We began with an antibody Fv, a heavy-chain and a light-chain variable domain, modelled against a bacterial HTH cro/C1-type domain-containing protein. It sat across the end of one target helix and the loop that follows, and reached over to a second loop near the C-terminus.

The target sequence was: MQEIEQKYLYNISKNIKKFRENKEFSQEFLAEQVECSREFINRVENRKEDVSLKMLLKIAYFLEIQPQKFFDNVV

The starting design was: VH: QVQLVQSGAEVKKPGASVKVSCKASGYDFTDYNLHWVRQAPGQGLEWMGYIHAGKEFTEYNQKFKDRVTMTRDTSTSTVYMELSSLRSEDTAVYYCARLSLASGEDGYWGQGTLVTVSS VL: DVVMTQSPLSLPVTLGQPASISCRSSQSVVNDDGDSVLHWFQQRPGQSPRRLIYKASNRDSGVPDRFSGSGSGTDFTLKISRVEAEDVGVYYCSQSVNGKATFGGGTKVEIK

Here is the predicted structure of the unmutated complex.
Amino acid sequence: MQEIEQKYLYNISKNIKKFRENKEFSQEFLAEQVECSREFINRVENRKEDVSLKMLLKIAYFLEIQPQKFFDNVV
Amino acid sequence: QVQLVQSGAEVKKPGASVKVSCKASGYDFTDYNLHWVRQAPGQGLEWMGYIHAGKEFTEYNQKFKDRVTMTRDTSTSTVYMELSSLRSEDTAVYYCARLSLASGEDGYWGQGTLVTVSS
Amino acid sequence: DVVMTQSPLSLPVTLGQPASISCRSSQSVVNDDGDSVLHWFQQRPGQSPRRLIYKASNRDSGVPDRFSGSGSGTDFTLKISRVEAEDVGVYYCSQSVNGKATFGGGTKVEIK
């Protein structure tokens, strides 16, 4: 249970960073779009903070990425 | 399987405009930005800007801001770069590229389009 | 604009010997999440460019381990531990710390 949870939480955190960078968004710009602090985005990307499903869907919307892609393994 | 296929070479006179196309395939078109980079004969690379394929948001090199327009057509997965008021120093190979300037995702480049501006 | 200065402009190298290319930026290329947004591209004769190194030191897929990048802040180096014939070409550094890219002037590597 904990290993599968850690795997997908890791994938989500790394994919948020990857997809944000692919769109040339700074952490500050993404945070402004989804109405949170830059520090929250930074902590989520570094696995210091969990992201709620609602926030993940908001991030997916603004990045224009299908939500399921956030769960994909990061190379 | 990612491919970027550009339109063919063009010859233009000074003062004209050119519109180069770049057709993308092999990936989800709106997931990535497309960049334009040019290279004058015997010279280095010069970044011109990028376009969001989904939102059609653009970021241009200030040098070209008043002369360049980038657009896209999601139904054909094609990006366009139009450069107006051409001068002889705009003679170059123009590349489209799928790359992230900040992430580790692999980059893909089109074959290049030679634009020659001569009087 | 962030100006990227490469040296040397031309680098003749004996096959099998190391090569080193320097890139200096006019200002820090460290972004708000702490990454050095400095990349290295290779352009072989007659080909489109390809990226070799991203974020100063990370190799792209399929790039041989003889290529390595290092540096931080404003000073960066690309090293080729043993130059092979296929390494002939022009190498460019680039930065994009503020979402707008600039390239260095290039370094031509050739076998002497």

Residues were numbered sequentially along each chain, without an antibody numbering scheme. Every structure was a model, and computation alone decided whether a change strengthened binding, weakened it or left it alone.

In the middle of the site, heavy-chain Thr30, Asn33 and His52 hydrogen-bonded to the target's Lys23, while CDR-H3 lay along target Lys18, Glu21, Asn22 and Glu24. On one flank, heavy-chain Asp28 and Asp31 formed salt bridges with target Lys69, and heavy-chain Lys55 rested against target Glu64. On the other, light-chain Asp33 and Asp35 faced the basic patch of target Lys17 and Arg20, and light-chain Lys55 paired with target Glu21. Each trial was compared with the best design up to that point, which I'll call the reference.

Trial 1, heavy-chain H52S+K55R in CDR-H2, gave a predicted gain. His52 had bonded to the backbone of target Lys23 and leaned on Lys23 and Phe25; the small serine gave that up and only grazed target Glu64. Arg55 kept the lysine's backbone hydrogen bond and packing with Glu64 and added a salt bridge, which suits its broad, charged guanidinium group. Farther off, light-chain Asp32 picked up hydrogen bonds with target Gln27, Glu28 and Arg38. Neither change could be credited alone, and both went into the new reference.

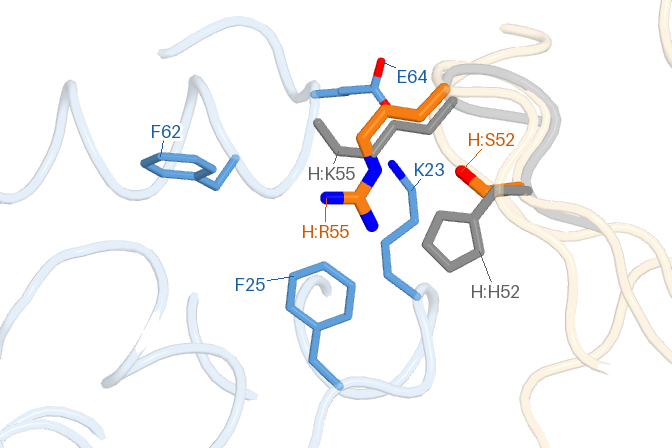
Heavy-chain H52S+K55R is shown near target Lys23, Phe25, Phe62 and Glu64, with old side chains in gray, new ones in orange and target residues in blue. Only one of the repeated predictions is pictured each time, with dashes for its possible hydrogen bonds; the description keeps to bonds found in a majority of the models.

Trial 2 combined heavy-chain D31G+L101F, and the predicted effect was negative. Asp31, in CDR-H1, had rested on target Ile65 and paired with Lys69, and glycine had no side chain for either job. In CDR-H3, Leu101 had packed against target Glu24 and bonded to it through the backbone, whereas phenylalanine hardly reached it. Either loss could have mattered, and a new hydrogen bond from heavy-chain Ser52 to target Lys23 evidently did not make up for them.

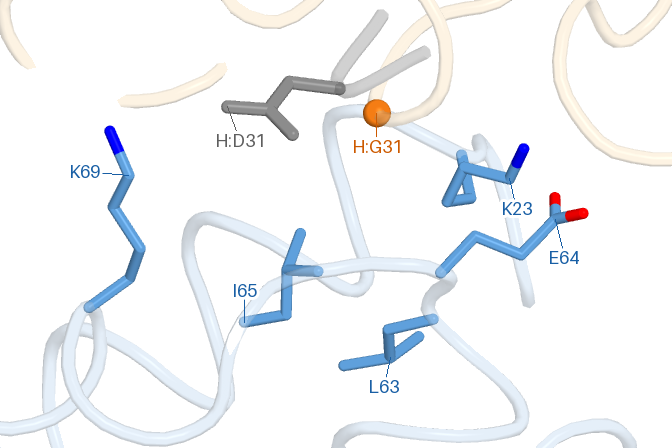
Heavy-chain D31G is drawn with target Lys23, Glu64, Ile65 and Lys69.

In trial 3, heavy-chain S103Y scored about level with the reference. This CDR-H3 serine had touched target Glu21 and hydrogen-bonded to Asn22, while the tyrosine merely brushed Glu21. Its neighbours adjusted: heavy-chain Ala102 shifted from target Glu21 to Lys18, and heavy-chain Glu105 traded a hydrogen bond with Asn22 for a salt bridge with Lys18. The loop seemed able to compensate, and the reference kept its serine.

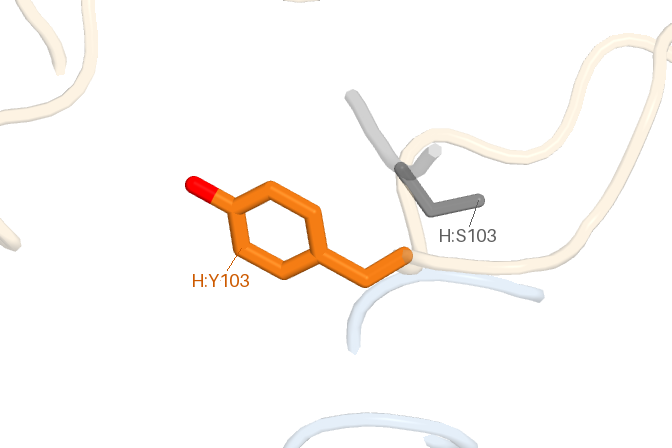
Heavy-chain S103Y is shown with the old binder laid onto the new pose and no target residue near enough to draw.

Trial 4, heavy-chain L101G + light-chain D33E, was inferior by the score. Glycine lost the leucine's hold on target Glu24. In CDR-L1, the longer glutamate preserved the salt bridges to target Lys17 and Arg20 and added a hydrogen bond to Gln27, although light-chain Asp35 lost its pairing with Lys17. Replacing Leu101 had now twice accompanied a predicted loss, which suggested that it mattered, but each time another change had come with it.

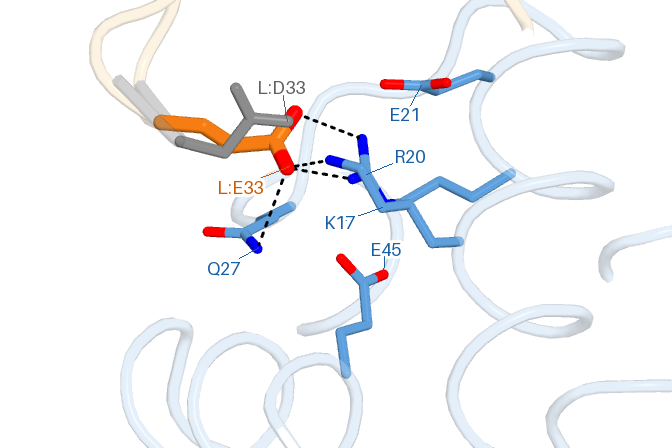
Light-chain D33E appears among target Lys17, Arg20, Glu21, Gln27 and Glu45.

Heavy-chain R55L, in trial 5, brought a predicted loss. Leucine still packed against target Glu64 and kept the backbone hydrogen bond, but it could not form the salt bridge. The likely reading was that a shorter, uncharged side chain gave up that attraction and offered nothing in exchange. Arg55 stayed.

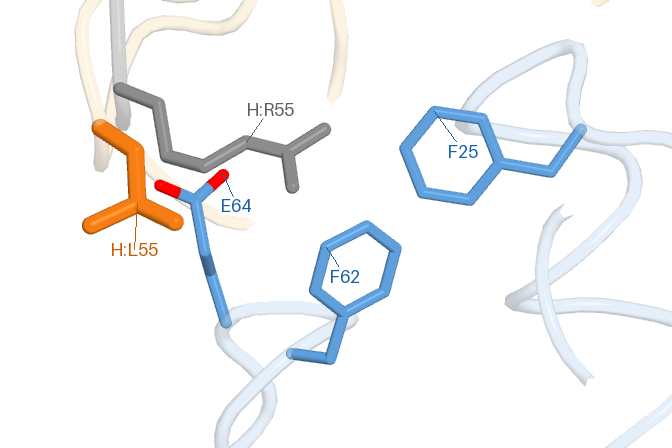
Heavy-chain R55L is drawn beside target Phe25, Phe62 and Glu64.

For trial 6, heavy-chain F57R, the predicted effect was positive. The phenylalanine in CDR-H2 had made no lasting contact with the target. Arginine hydrogen-bonded to the backbone of target Lys23 and lay against Phe25, and heavy-chain Arg55 now also packed on target Tyr61. Backbone carbonyls at the end of a helix often lack partners, and a long hydrogen-bond donor is well suited to reach them. That plausibly explained the gain, and Arg57 joined the reference.

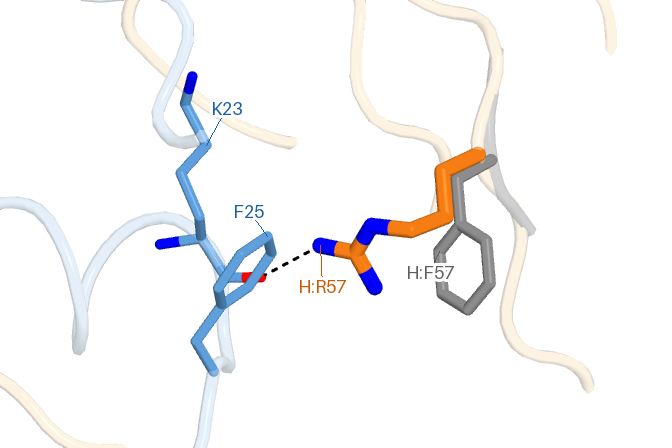
Heavy-chain F57R is shown with target Lys23 and Phe25.

Trial 7 made heavy-chain D28E+R57K, and the result was a large predicted loss. Both changes preserved charge, yet neither preserved its contacts. Glu28 scarcely touched target Lys69, where aspartate had formed a salt bridge, and Lys57 found no stable partner in place of arginine's contacts with target Lys23 and Phe25. CDR-H3 also lost hydrogen bonds involving target Glu21 and Glu24. The blame could not be divided, but length and shape apparently mattered as well as charge.

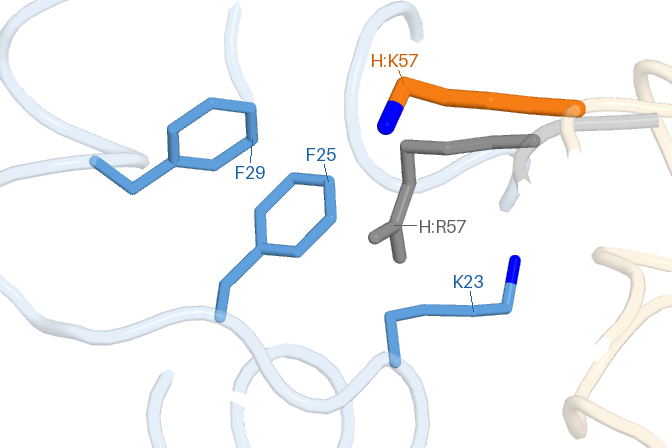
Heavy-chain R57K is drawn near target Lys23, Phe25 and Phe29.

With heavy-chain D31K, trial 8 was far inferior by the score. Lysine still packed on target Ile65, but it put a positive charge beside target Lys69, where aspartate had supplied a negative one. The neighbouring salt bridge from heavy-chain Asp28 to Lys69 disappeared too. Turning an attraction into a repulsion was the most likely cause.

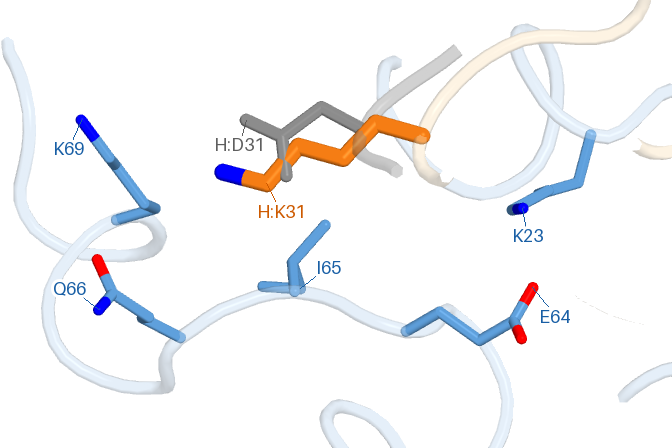
Heavy-chain D31K is shown among target Lys23, Glu64, Ile65, Gln66 and Lys69.

Trial 9, light-chain D35A, left predicted binding essentially unchanged. This CDR-L1 aspartate had paired with target Lys17 while sitting close to the like charge of target Glu21. Alanine did neither, so an attraction and a repulsion may have cancelled. CDR-H3 also rearranged, losing hydrogen bonds with target Glu21 and Glu24 and gaining one with Asn22. The change was not carried forward.

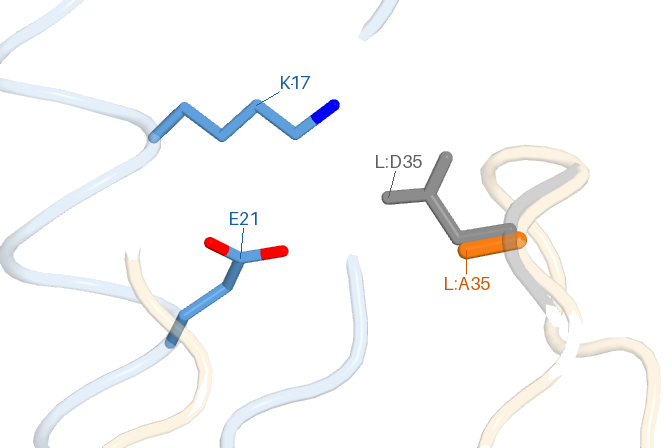
Light-chain D35A is drawn with target Lys17 and Glu21.

In trial 10, the predicted effect of light-chain D33R was strongly negative. Asp33 had formed salt bridges with target Lys17 and Arg20 and packed against Gln27. With arginine there, the complex could not be placed with confidence, so I have no new contacts to describe. A bulky positive group facing that basic patch was presumably unwelcome, even with target Glu21 and Glu45 nearby.

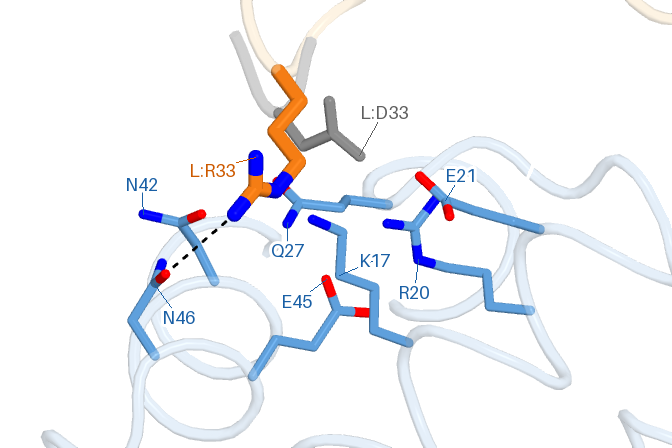
Light-chain D33R is shown near target Lys17, Arg20, Glu21, Gln27 and Glu45.

Trial 11 tried heavy-chain D31W, for neither a predicted gain nor a loss. Tryptophan gave up the salt bridge to target Lys69, as did heavy-chain Asp28, but its broad ring packed against target Phe19, Ile65 and Lys69. Heavy-chain Arg57 also exchanged its bond to target Lys23 for packing on Phe29. Added nonpolar contact may have repaid the lost charge pairing, something neither glycine nor lysine had offered at position 31. The reference retained Asp31.

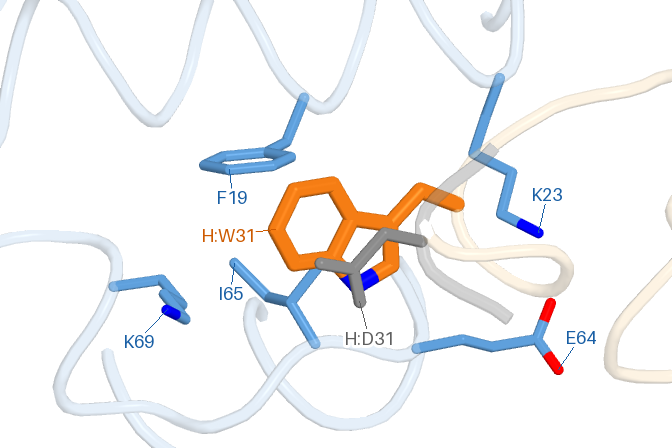
Heavy-chain D31W is drawn with target Phe19, Lys23, Glu64, Ile65 and Lys69.

Heavy-chain T30R+N33Q, trial 12, produced a large predicted loss. Both CDR-H1 residues had hydrogen-bonded to target Lys23. Arg30 only skimmed the surface, and Gln33 packed on target Lys23 and Glu24 without the asparagine's bond. Heavy-chain His35 also came away from target Glu24, and heavy-chain Ser100 from Glu21 and Asn22. Longer side chains seemed to disturb the middle of the site, though their separate effects were unknown.

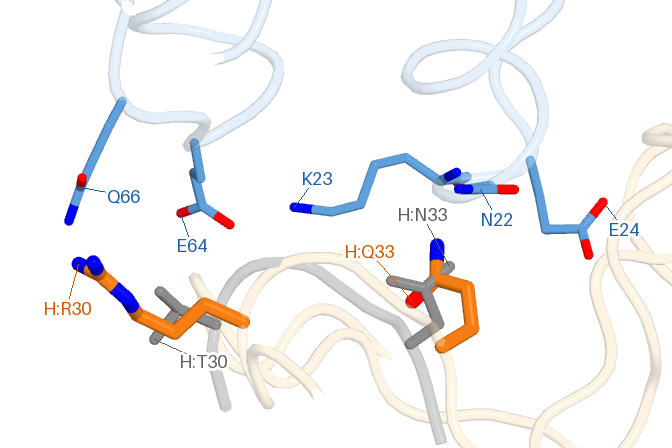
Heavy-chain T30R+N33Q is shown beside target Asn22, Lys23, Glu24, Glu64 and Gln66.

Trial 13 made heavy-chain N33Y alone, and it was far inferior by the score. Tyrosine kept a hydrogen bond to the backbone of target Lys23 and added packing on Glu24, so its own contacts did not explain the result. Around it, however, heavy-chain His35 lost its packing on target Glu24, and heavy-chain Ser100 and Leu101 lost hydrogen bonds with target Glu21 and Glu24. Taken with the glutamine, this suggested that position 33 had little room for anything larger than asparagine.

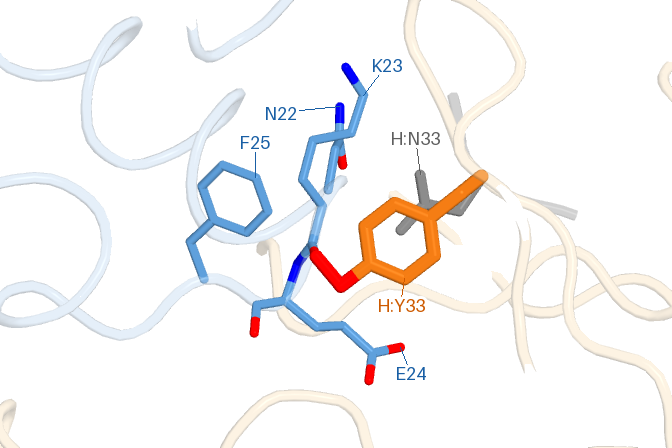
Heavy-chain N33Y is drawn with target Asn22, Lys23, Glu24 and Phe25.

In trial 14, heavy-chain R55F had a roughly neutral predicted effect. Phenylalanine lost arginine's salt bridge with target Glu64 and its hydrogen bond to the backbone of Tyr61, but still packed on both residues and kept the backbone bond with Glu64. So the charge was not indispensable. An aromatic ring against Tyr61 may have compensated in a way leucine had not, although leucine was tested on an earlier reference. Arginine remained in place.

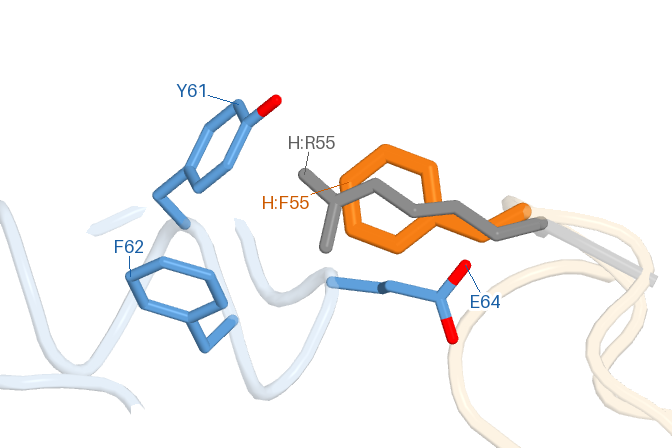
Heavy-chain R55F is shown next to target Tyr61, Phe62 and Glu64.

Trial 15, light-chain A56V, gave a predicted gain. Neither alanine nor valine at this CDR-L2 position made steady contact with the target. Heavy-chain Ser100 gained a hydrogen bond to target Asn22, but that had also appeared in inferior designs, and heavy-chain His35 lost one to target Glu24. The contacts therefore did not account for the gain; an indirect effect on loop shape was only a possibility. Valine was carried forward.

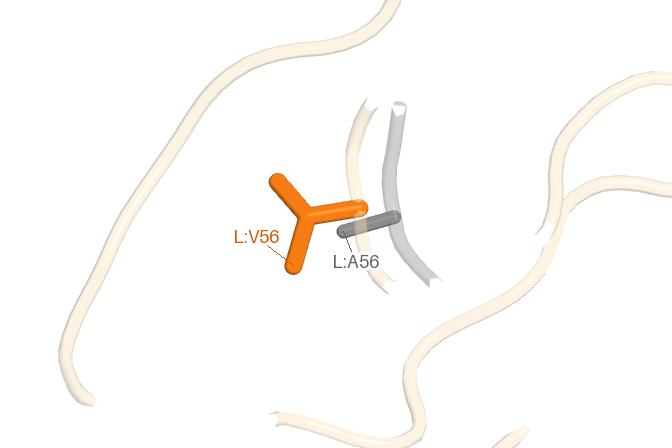
Light-chain A56V is shown with no target residue close enough to draw.

That made the overall best design heavy-chain H52S+K55R+F57R + light-chain A56V. It was far superior to the start by the score, and its interface was predicted with confidence.

Its sequence was: VH: QVQLVQSGAEVKKPGASVKVSCKASGYDFTDYNLHWVRQAPGQGLEWMGYISAGRERTEYNQKFKDRVTMTRDTSTSTVYMELSSLRSEDTAVYYCARLSLASGEDGYWGQGTLVTVSS VL: DVVMTQSPLSLPVTLGQPASISCRSSQSVVNDDGDSVLHWFQQRPGQSPRRLIYKVSNRDSGVPDRFSGSGSGTDFTLKISRVEAEDVGVYYCSQSVNGKATFGGGTKVEIK

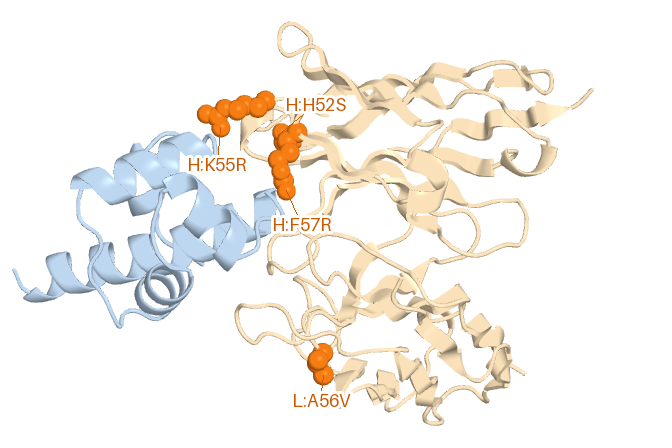
The whole final complex is shown with the target in pale blue, the binder in pale orange and the side chains that differ from the start as orange spheres.

So what did this target want? In the middle, the predictions favored hydrogen bonds to the backbone of target Lys23, from a compact asparagine at heavy-chain 33 and a long arginine at heavy-chain 57. Heavy-chain Thr30 and Leu101 looked worth keeping beside target Lys23 and Glu24, though neither was changed alone. Near target Tyr61 and Glu64, heavy-chain 55 did best with arginine or an aromatic ring.

On the flanks, the predictions favored an acid at light-chain 33, facing target Lys17 and Arg20, and either aspartate or a broad tryptophan at heavy-chain 31, by target Ile65 and Lys69. Heavy-chain 103 and light-chain 35 tolerated the substitutions tried, and valine was preferred at light-chain 56 for reasons that stayed unclear. What the predictions warned against was positive charge facing either basic patch, extra bulk at heavy-chain 33, and the assumption that a side chain of the same charge would make the same contacts.